A lysine stood on a strand of the target, a DUF4387 domain-containing protein from Alphaproteobacteria, amid mixed chemistry. The same site held an aspartate, further basic residues, and a more hydrophobic patch of tyrosine, leucine and isoleucine. An 89-residue minibinder met this surface with its third and fourth helices and the loop between them.

Target sequence: MGRLGDAVRAVRSKNAGPFMVTVDIFCDTDAAFQWVNAAVSTAAVARLYRVDPERVGRYELPEIRAVKFSFPRPVPQGSRGDRDMHGAQWAVLLAEAEFEEPGQ

Starting binder: SMRYLIDFIADDDGGESSQTLALAAAQLLRNYGSQLPPEVREAIQLFVIQVQENAQSDDPNDPDDRRTLRYLLRRLQRALRRFRREEQQ

Predicted complex (target, then binder):
Amino acid sequence: MGRLGDAVRAVRSKNAGPFMVTVDIFCDTDAAFQWVNAAVSTAAVARLYRVDPERVGRYELPEIRAVKFSFPRPVPQGSRGDRDMHGAQWAVLLAEAEFEEPGQ
Amino acid sequence: SMRYLIDFIADDDGGESSQTLALAAAQLLRNYGSQLPPEVREAIQLFVIQVQENAQSDDPNDPDDRRTLRYLLRRLQRALRRFRREEQQ
């Protein structure tokens, strides 16, 4: 098991319009990128954020060693329940999560 | 037209803002999505999403944001040029 934030260069999150969130995982090495692809599944991201896995987009950006996830915001930007107007806090949850090493 | 939107996006060499290109790409997907191969549809989705992300960024010069956007635009342009060539055969 390994903490994602320790294995990658950065985990970044942003709002993409008022109804969507993106979370990007940026890797420094091909080995880290391969590990992320094996360990960080769409299903795991959906469970972490409590969203329908069929509504989670997963995009691999190999030329820049990044994986992007997109999903609907559980709480729309600017609503009463939204404490993160810039969307940066979603990345903290993913960076703190632990994932199995490749092949587990 | 579909051809006009493809040419507008694929042939841009830096003259149009990313916002303008994203609007054109979104229109291409909305109006003609059923005629586009999966590679083109995905490239459109990625580019449009990234433009929306960068518009909400506190730092317009963030190097990861700029690099990701440039890569996704180039990926979209390559996909569109491939599609355009295949349609001409």

All structures and binding effects here were predicted by computation, and none was measured. Each variant was compared with the parent sequence, meaning the best design up to that point.

## Variant 1: I49L, R67D, L72M

Binder I49 grazed several target residues, including T22, R67 lay against target I64 near the like-charged R9, and L72 brushed target L61. Given these swaps, the variant was expected to bind less well than the parent sequence. L49 and M72 settled against target T22 and L61, but D67 made no lasting contact, and two hydrogen bonds to the target backbone disappeared elsewhere. Those losses may have outweighed the closer packing.

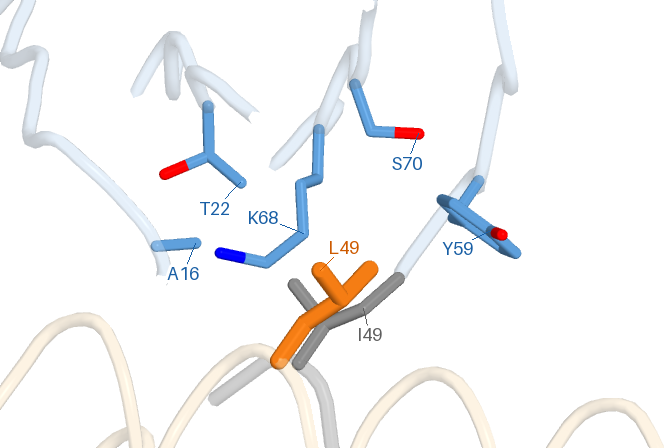
I49L is shown with the old side chain in gray, the new one in orange, and target A16, T22, Y59, K68 and S70 in blue. Here and below, any dashes link polar atoms that lie close in one sampled model; the discussion ignores those that don't recur across predictions.

## Variant 2: Q52K, D64Y

Binder Q52 touched target A16, while D64 formed salt bridges with target R9 and R12 and rested on F26. The prediction classed this pair as roughly affinity-neutral. K52 still met target A16, and Y64 hydrogen-bonded to target R9 while covering A10, R12 and F26. Aromatic packing perhaps compensated for the lost charge pairs. Neither swap was kept.

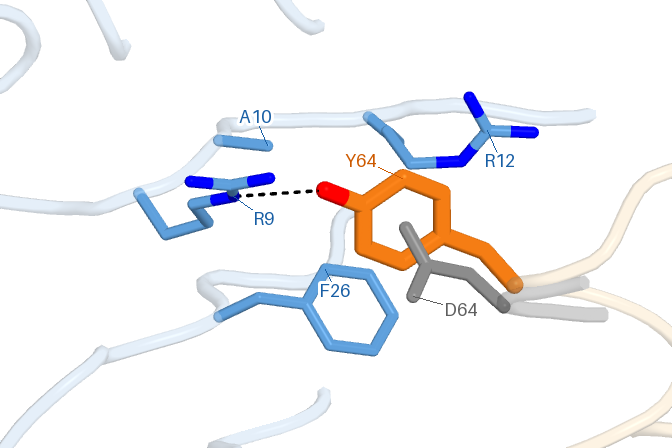
D64Y is shown with target R9, A10, R12 and F26.

## Variant 3: D62M

In the binder's loop, D62 formed a salt bridge with target R12. With methionine there, the modelled hold on the target was weaker. M62 lay against the arginine, but nonpolar contact apparently could not replace the charge pair.

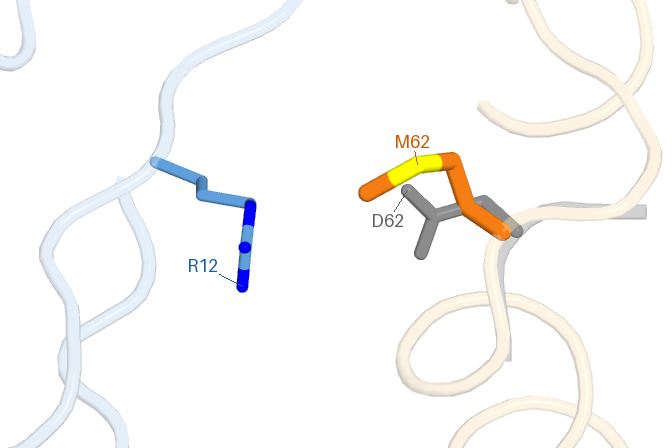
D62M is shown beside target R12.

## Variant 4: L46Q, E53R, D64E

Binder L46 covered target Y59 and L61, and D64 paired with target R9 and R12. Binder E53 bridged to target K68 and hydrogen-bonded to T22, close to the acidic D24. The computed verdict was a large loss in affinity. R53 paired with target D24 but faced the positive K68, Q46 lost target L61, and E64 lost target R12. Charge reversal was a plausible cause, though it was not isolated.

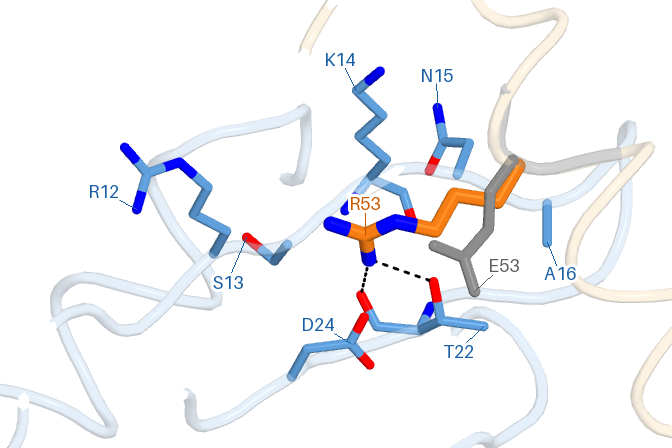
E53R is shown among target K14, A16, T22 and D24.

## Variant 5: E42D, Q52R, D62E

Binder E42 touched target Y59, Q52 touched target A16, and D62 paired with target R12. Together, the swaps weakened predicted affinity. E62 preserved the salt bridge, but neither D42 nor R52 held a stable contact, which probably contributed.

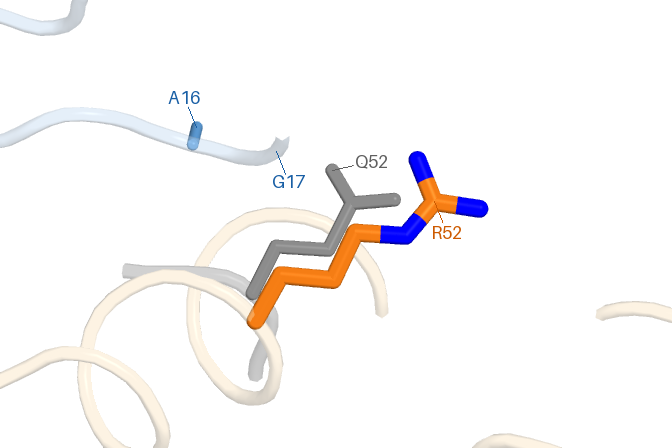
Q52R is shown with target A16 and G17.

## Variant 6: D62W

Binder D62, the salt-bridge partner of target R12, became tryptophan. This variant was expected to fall short of the parent sequence in binding. W62 leaned on the arginine, and binder D64 also lost its bridge to it. As with methionine, bulk seemed a poor substitute for charge.

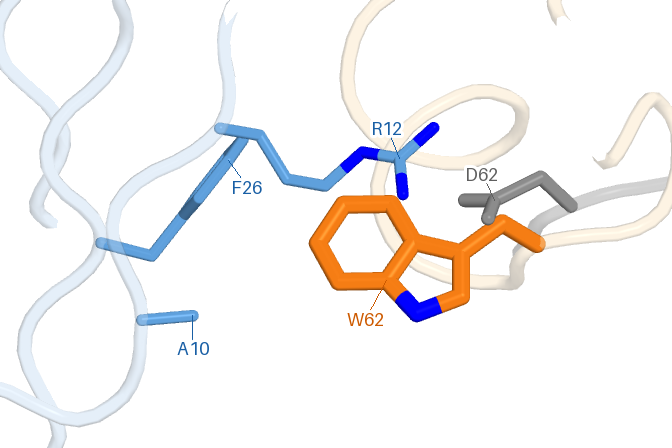
D62W is shown with target A10, R12 and F26.

## Variant 7: D65Y, E86G

Binder D65 formed a salt bridge with target K14, while E86 had no regular partner on the target. The pair was classed as affinity-enhancing in the prediction. Y65 lay against target R12 and K14, and binder L46 gained contact with target K68. Since G86 stayed unengaged, the likelier contributor was tyrosine, whose ring suits long basic side chains. Both swaps entered the parent sequence.

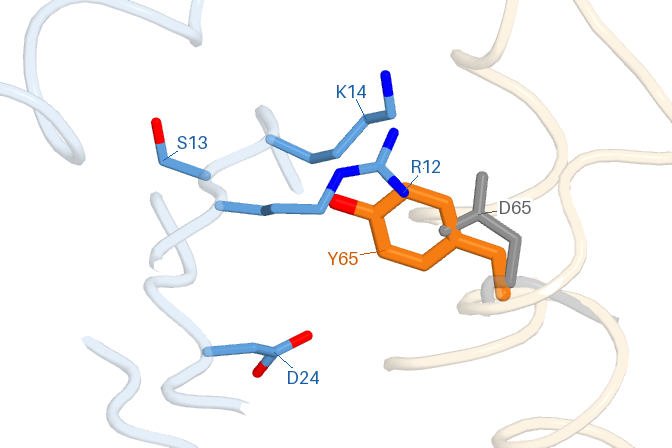
D65Y is shown with target R12, S13, K14 and D24.

## Variant 8: I49Q, E53Q

Binder I49 only skimmed the surface, whereas E53 engaged target K14, T22 and K68. With glutamine at both positions, the predicted hold was far weaker. Q49 gained a hydrogen bond to target S70, but Q53 offered target K68 a hydrogen bond in place of a salt bridge, and several other contacts lapsed. This suggested that the charge at position 53 mattered.

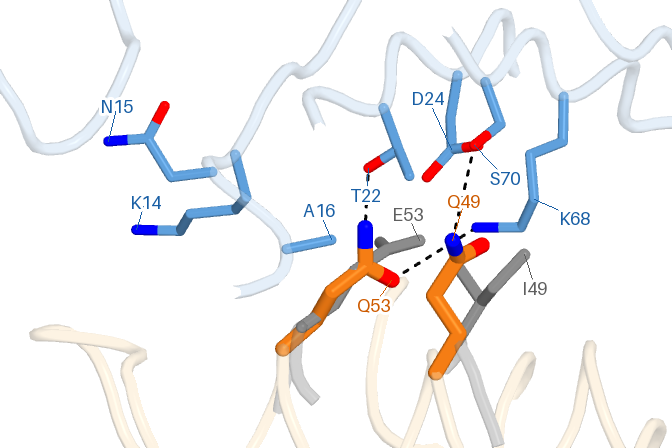
E53Q and I49Q are shown with target K14, A16, T22, K68 and S70.

## Variant 9: Q45H

On helix 3, binder Q45 scarcely reached target Y59. The prediction read as a probable gain in affinity. H45 both hydrogen-bonded to the tyrosine and rested against it, so a polar ring appeared to suit this partner. The swap was carried forward.

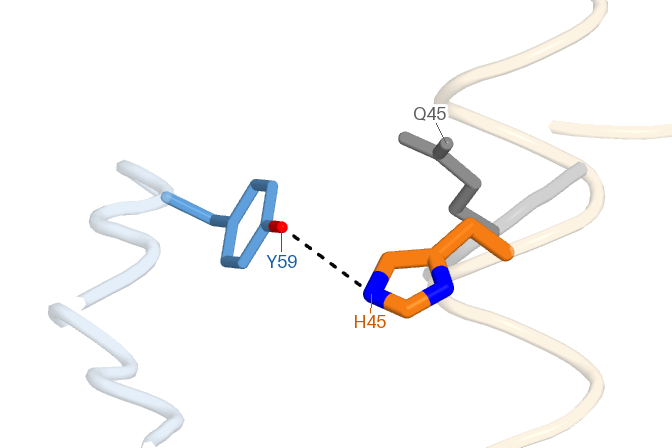
Q45H is shown beside target Y59.

## Variant 10: L5Q, I49M, Q88A

Binder L5 and Q88 made no sustained target contact, and I49 lightly touched target A16, T22 and K68. These swaps improved computed affinity. M49 fitted against target A16, Y59 and S70, while Q5 and A88 remained unengaged. Flexible methionine probably filled the space better than branched isoleucine, although it was not tested alone. All three swaps were kept.

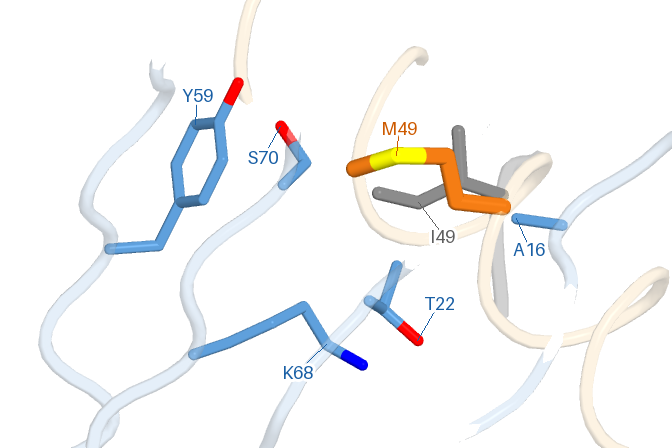
I49M is shown with target A16, T22, Y59, K68 and S70.

## Variant 11: L46A

Binder L46 now sat against target Y59 and K68. Given alanine there, the variant was expected to bind more weakly than the parent sequence. A46 reached only target Y59, and binder E42 lost its contact with that ring. The methyl group was presumably too small to fill leucine's place.

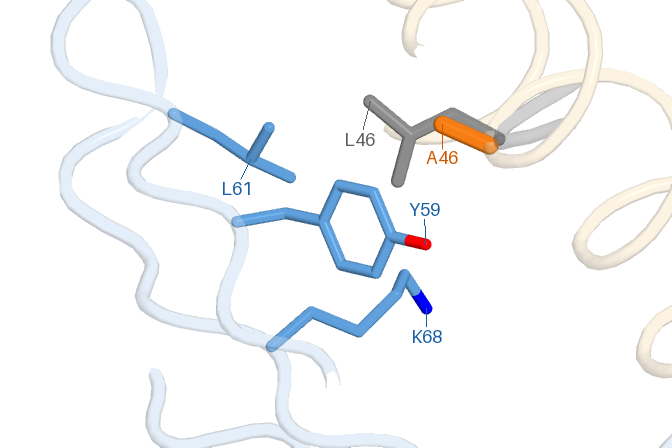
L46A is shown with target Y59, L61 and K68.

## Variant 12: E53D, D62T

Binder E53 and D62 formed salt bridges with target K68 and R12, respectively. The computation classed the pair as strongly affinity-reducing. No reliable bound arrangement emerged, so new contacts could not explain the result.

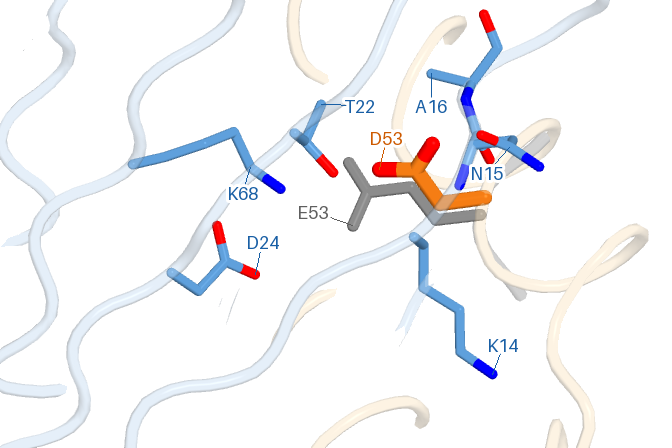
E53D is shown with target K14, T22, D24 and K68, with the variant overlaid on the earlier design's pose.

## Variant 13: E53D, Y71L

Binder E53 engaged target K14, T22 and K68, and Y71 covered target L61, E63 and I64. In this variant, the modelled hold was much weaker. Both smaller residues kept their partners, although binder L46 lost target K68 and M49 shifted from target A16 and Y59 toward T22. Shorter side chains may have forced a poorer fit, but the contacts did not fully explain so large a drop.

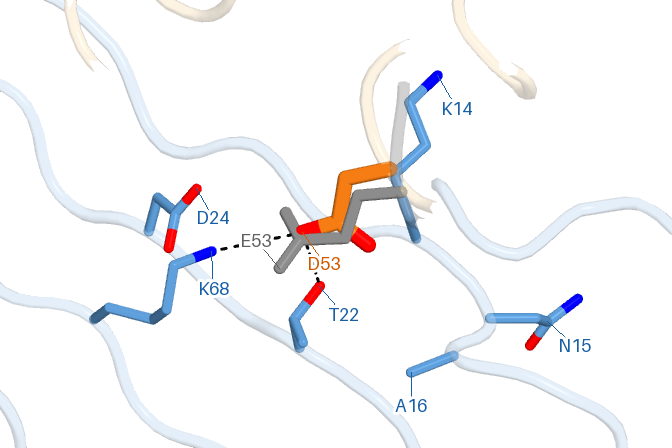
E53D is shown among target K14, T22, D24 and K68.

## Variant 14: Q50E, Y65D, R67W

Binder Q50 hydrogen-bonded to target K68, Y65 lay on target R12 and K14, and R67 touched target I64. The prediction pointed to a large loss in affinity. E50 bridged to target K68 but approached the like-charged D24, D65 bridged to target R12 and K14, and W67 still met target I64. Repulsion and the missing tyrosine ring may have cost more than the added salt bridges returned.

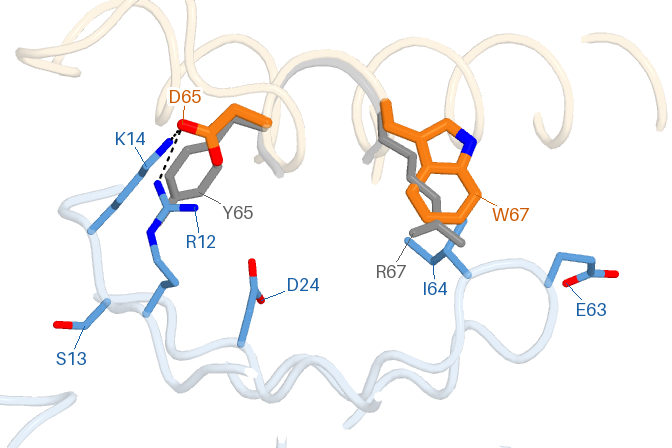
Y65D and R67W are shown with target R12, K14, D24, E63 and I64.

## Variant 15: Q56E

Binder Q56, in the loop, made only glancing contact with target K14 and N15. The swap left predicted affinity about as it was. E56 rested on target N15 without a hydrogen bond, apparently too small a change to matter, and it was not kept.

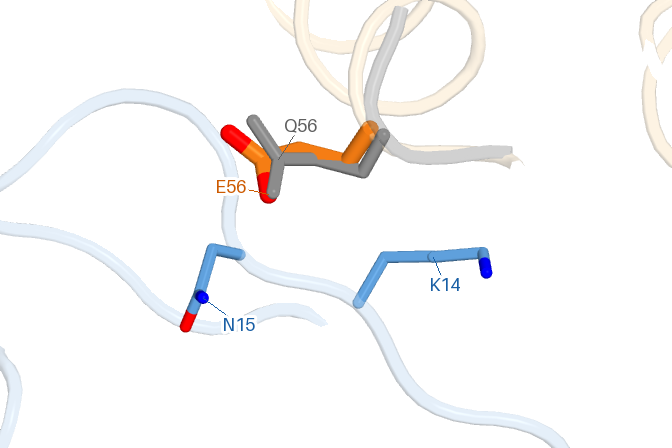
Q56E is shown with target K14 and N15.

## Variant 16: L72F

On helix 4, binder L72 brushed target L61. With phenylalanine there, binding was expected to fall below that of the parent sequence. F72 pressed on target L61 and K68, but binder L46 lost target K68, and E42 and M49 lost target Y59. The larger side chain may have disturbed the seating of helix 3.

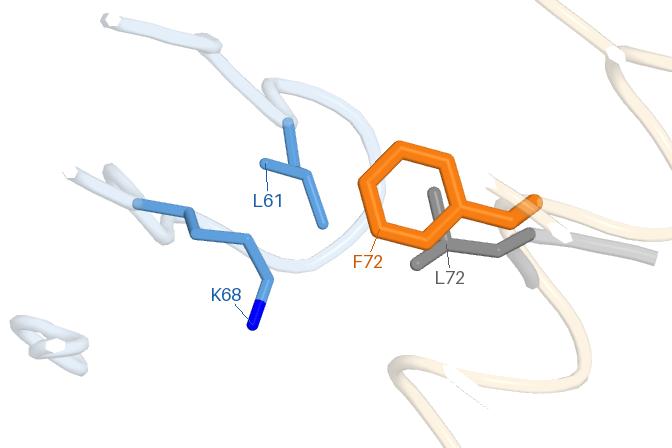
L72F is shown with target L61 and K68.

## Variant 17: Q56D, S57G

Binder Q56 grazed target K14 and N15, and S57 just reached the same lysine. This pair was predicted to be affinity-enhancing. D56 nestled against both target residues, hydrogen-bonding through its own backbone to K14 and also bonding to the backbone and side chain of N15. Binder G57 added little contact, but its flexibility may have helped the short aspartate settle. Both swaps were kept.

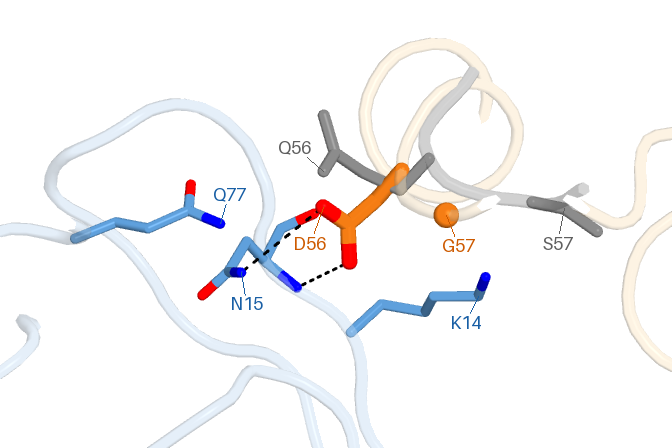
Q56D and S57G are shown with target K14, N15 and Q77.

## What the predictions favored

Variant 17 was the best overall, carrying L5Q, Q45H, I49M, Q56D, S57G, D65Y, E86G and Q88A. It was predicted to bind far better than the starting binder, with a confidently modelled interface.

Final binder: SMRYQIDFIADDDGGESSQTLALAAAQLLRNYGSQLPPEVREAIHLFVMQVQENADGDDPNDPDYRRTLRYLLRRLQRALRRFRRGEAQ

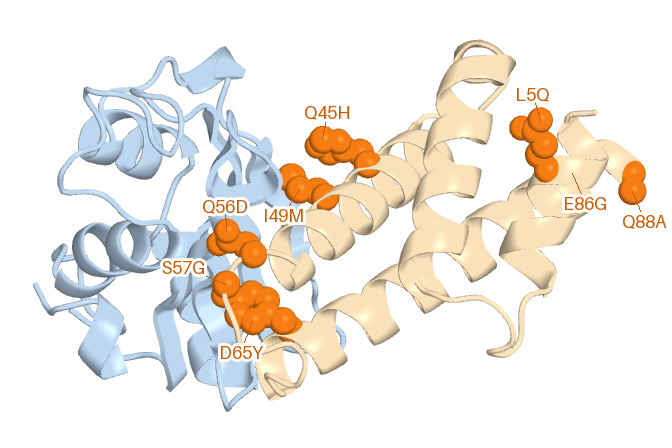
The final complex is shown with the target in pale blue, the binder in pale orange, and side chains that differ from the start as orange spheres.

On binder helix 3, the predictions favored glutamate at 53, reaching target K68 and T22, beside a neutral hydrogen-bonding residue at 50. Every variant that shortened, neutralized or reversed E53 fared far worse, though each carried other swaps too. Nearby, the preferred binder residues were a polar ring at 45 for target Y59, leucine at 46 and flexible methionine at 49.

In the binder's loop and helix 4, they favored aspartate and glycine together at 56 and 57, facing target K14 and N15, and aspartate at 62 for target R12. Binder position 64 appeared to accept aspartate or tyrosine. Tyrosines were preferred at 65, over target R12 and K14, and at 71, over target L61, E63 and I64.

The predictions argued against trimming binder position 46, enlarging 72, or trading the charge at 62 for hydrophobic bulk. They also disfavored adding salt bridges at the expense of existing packing.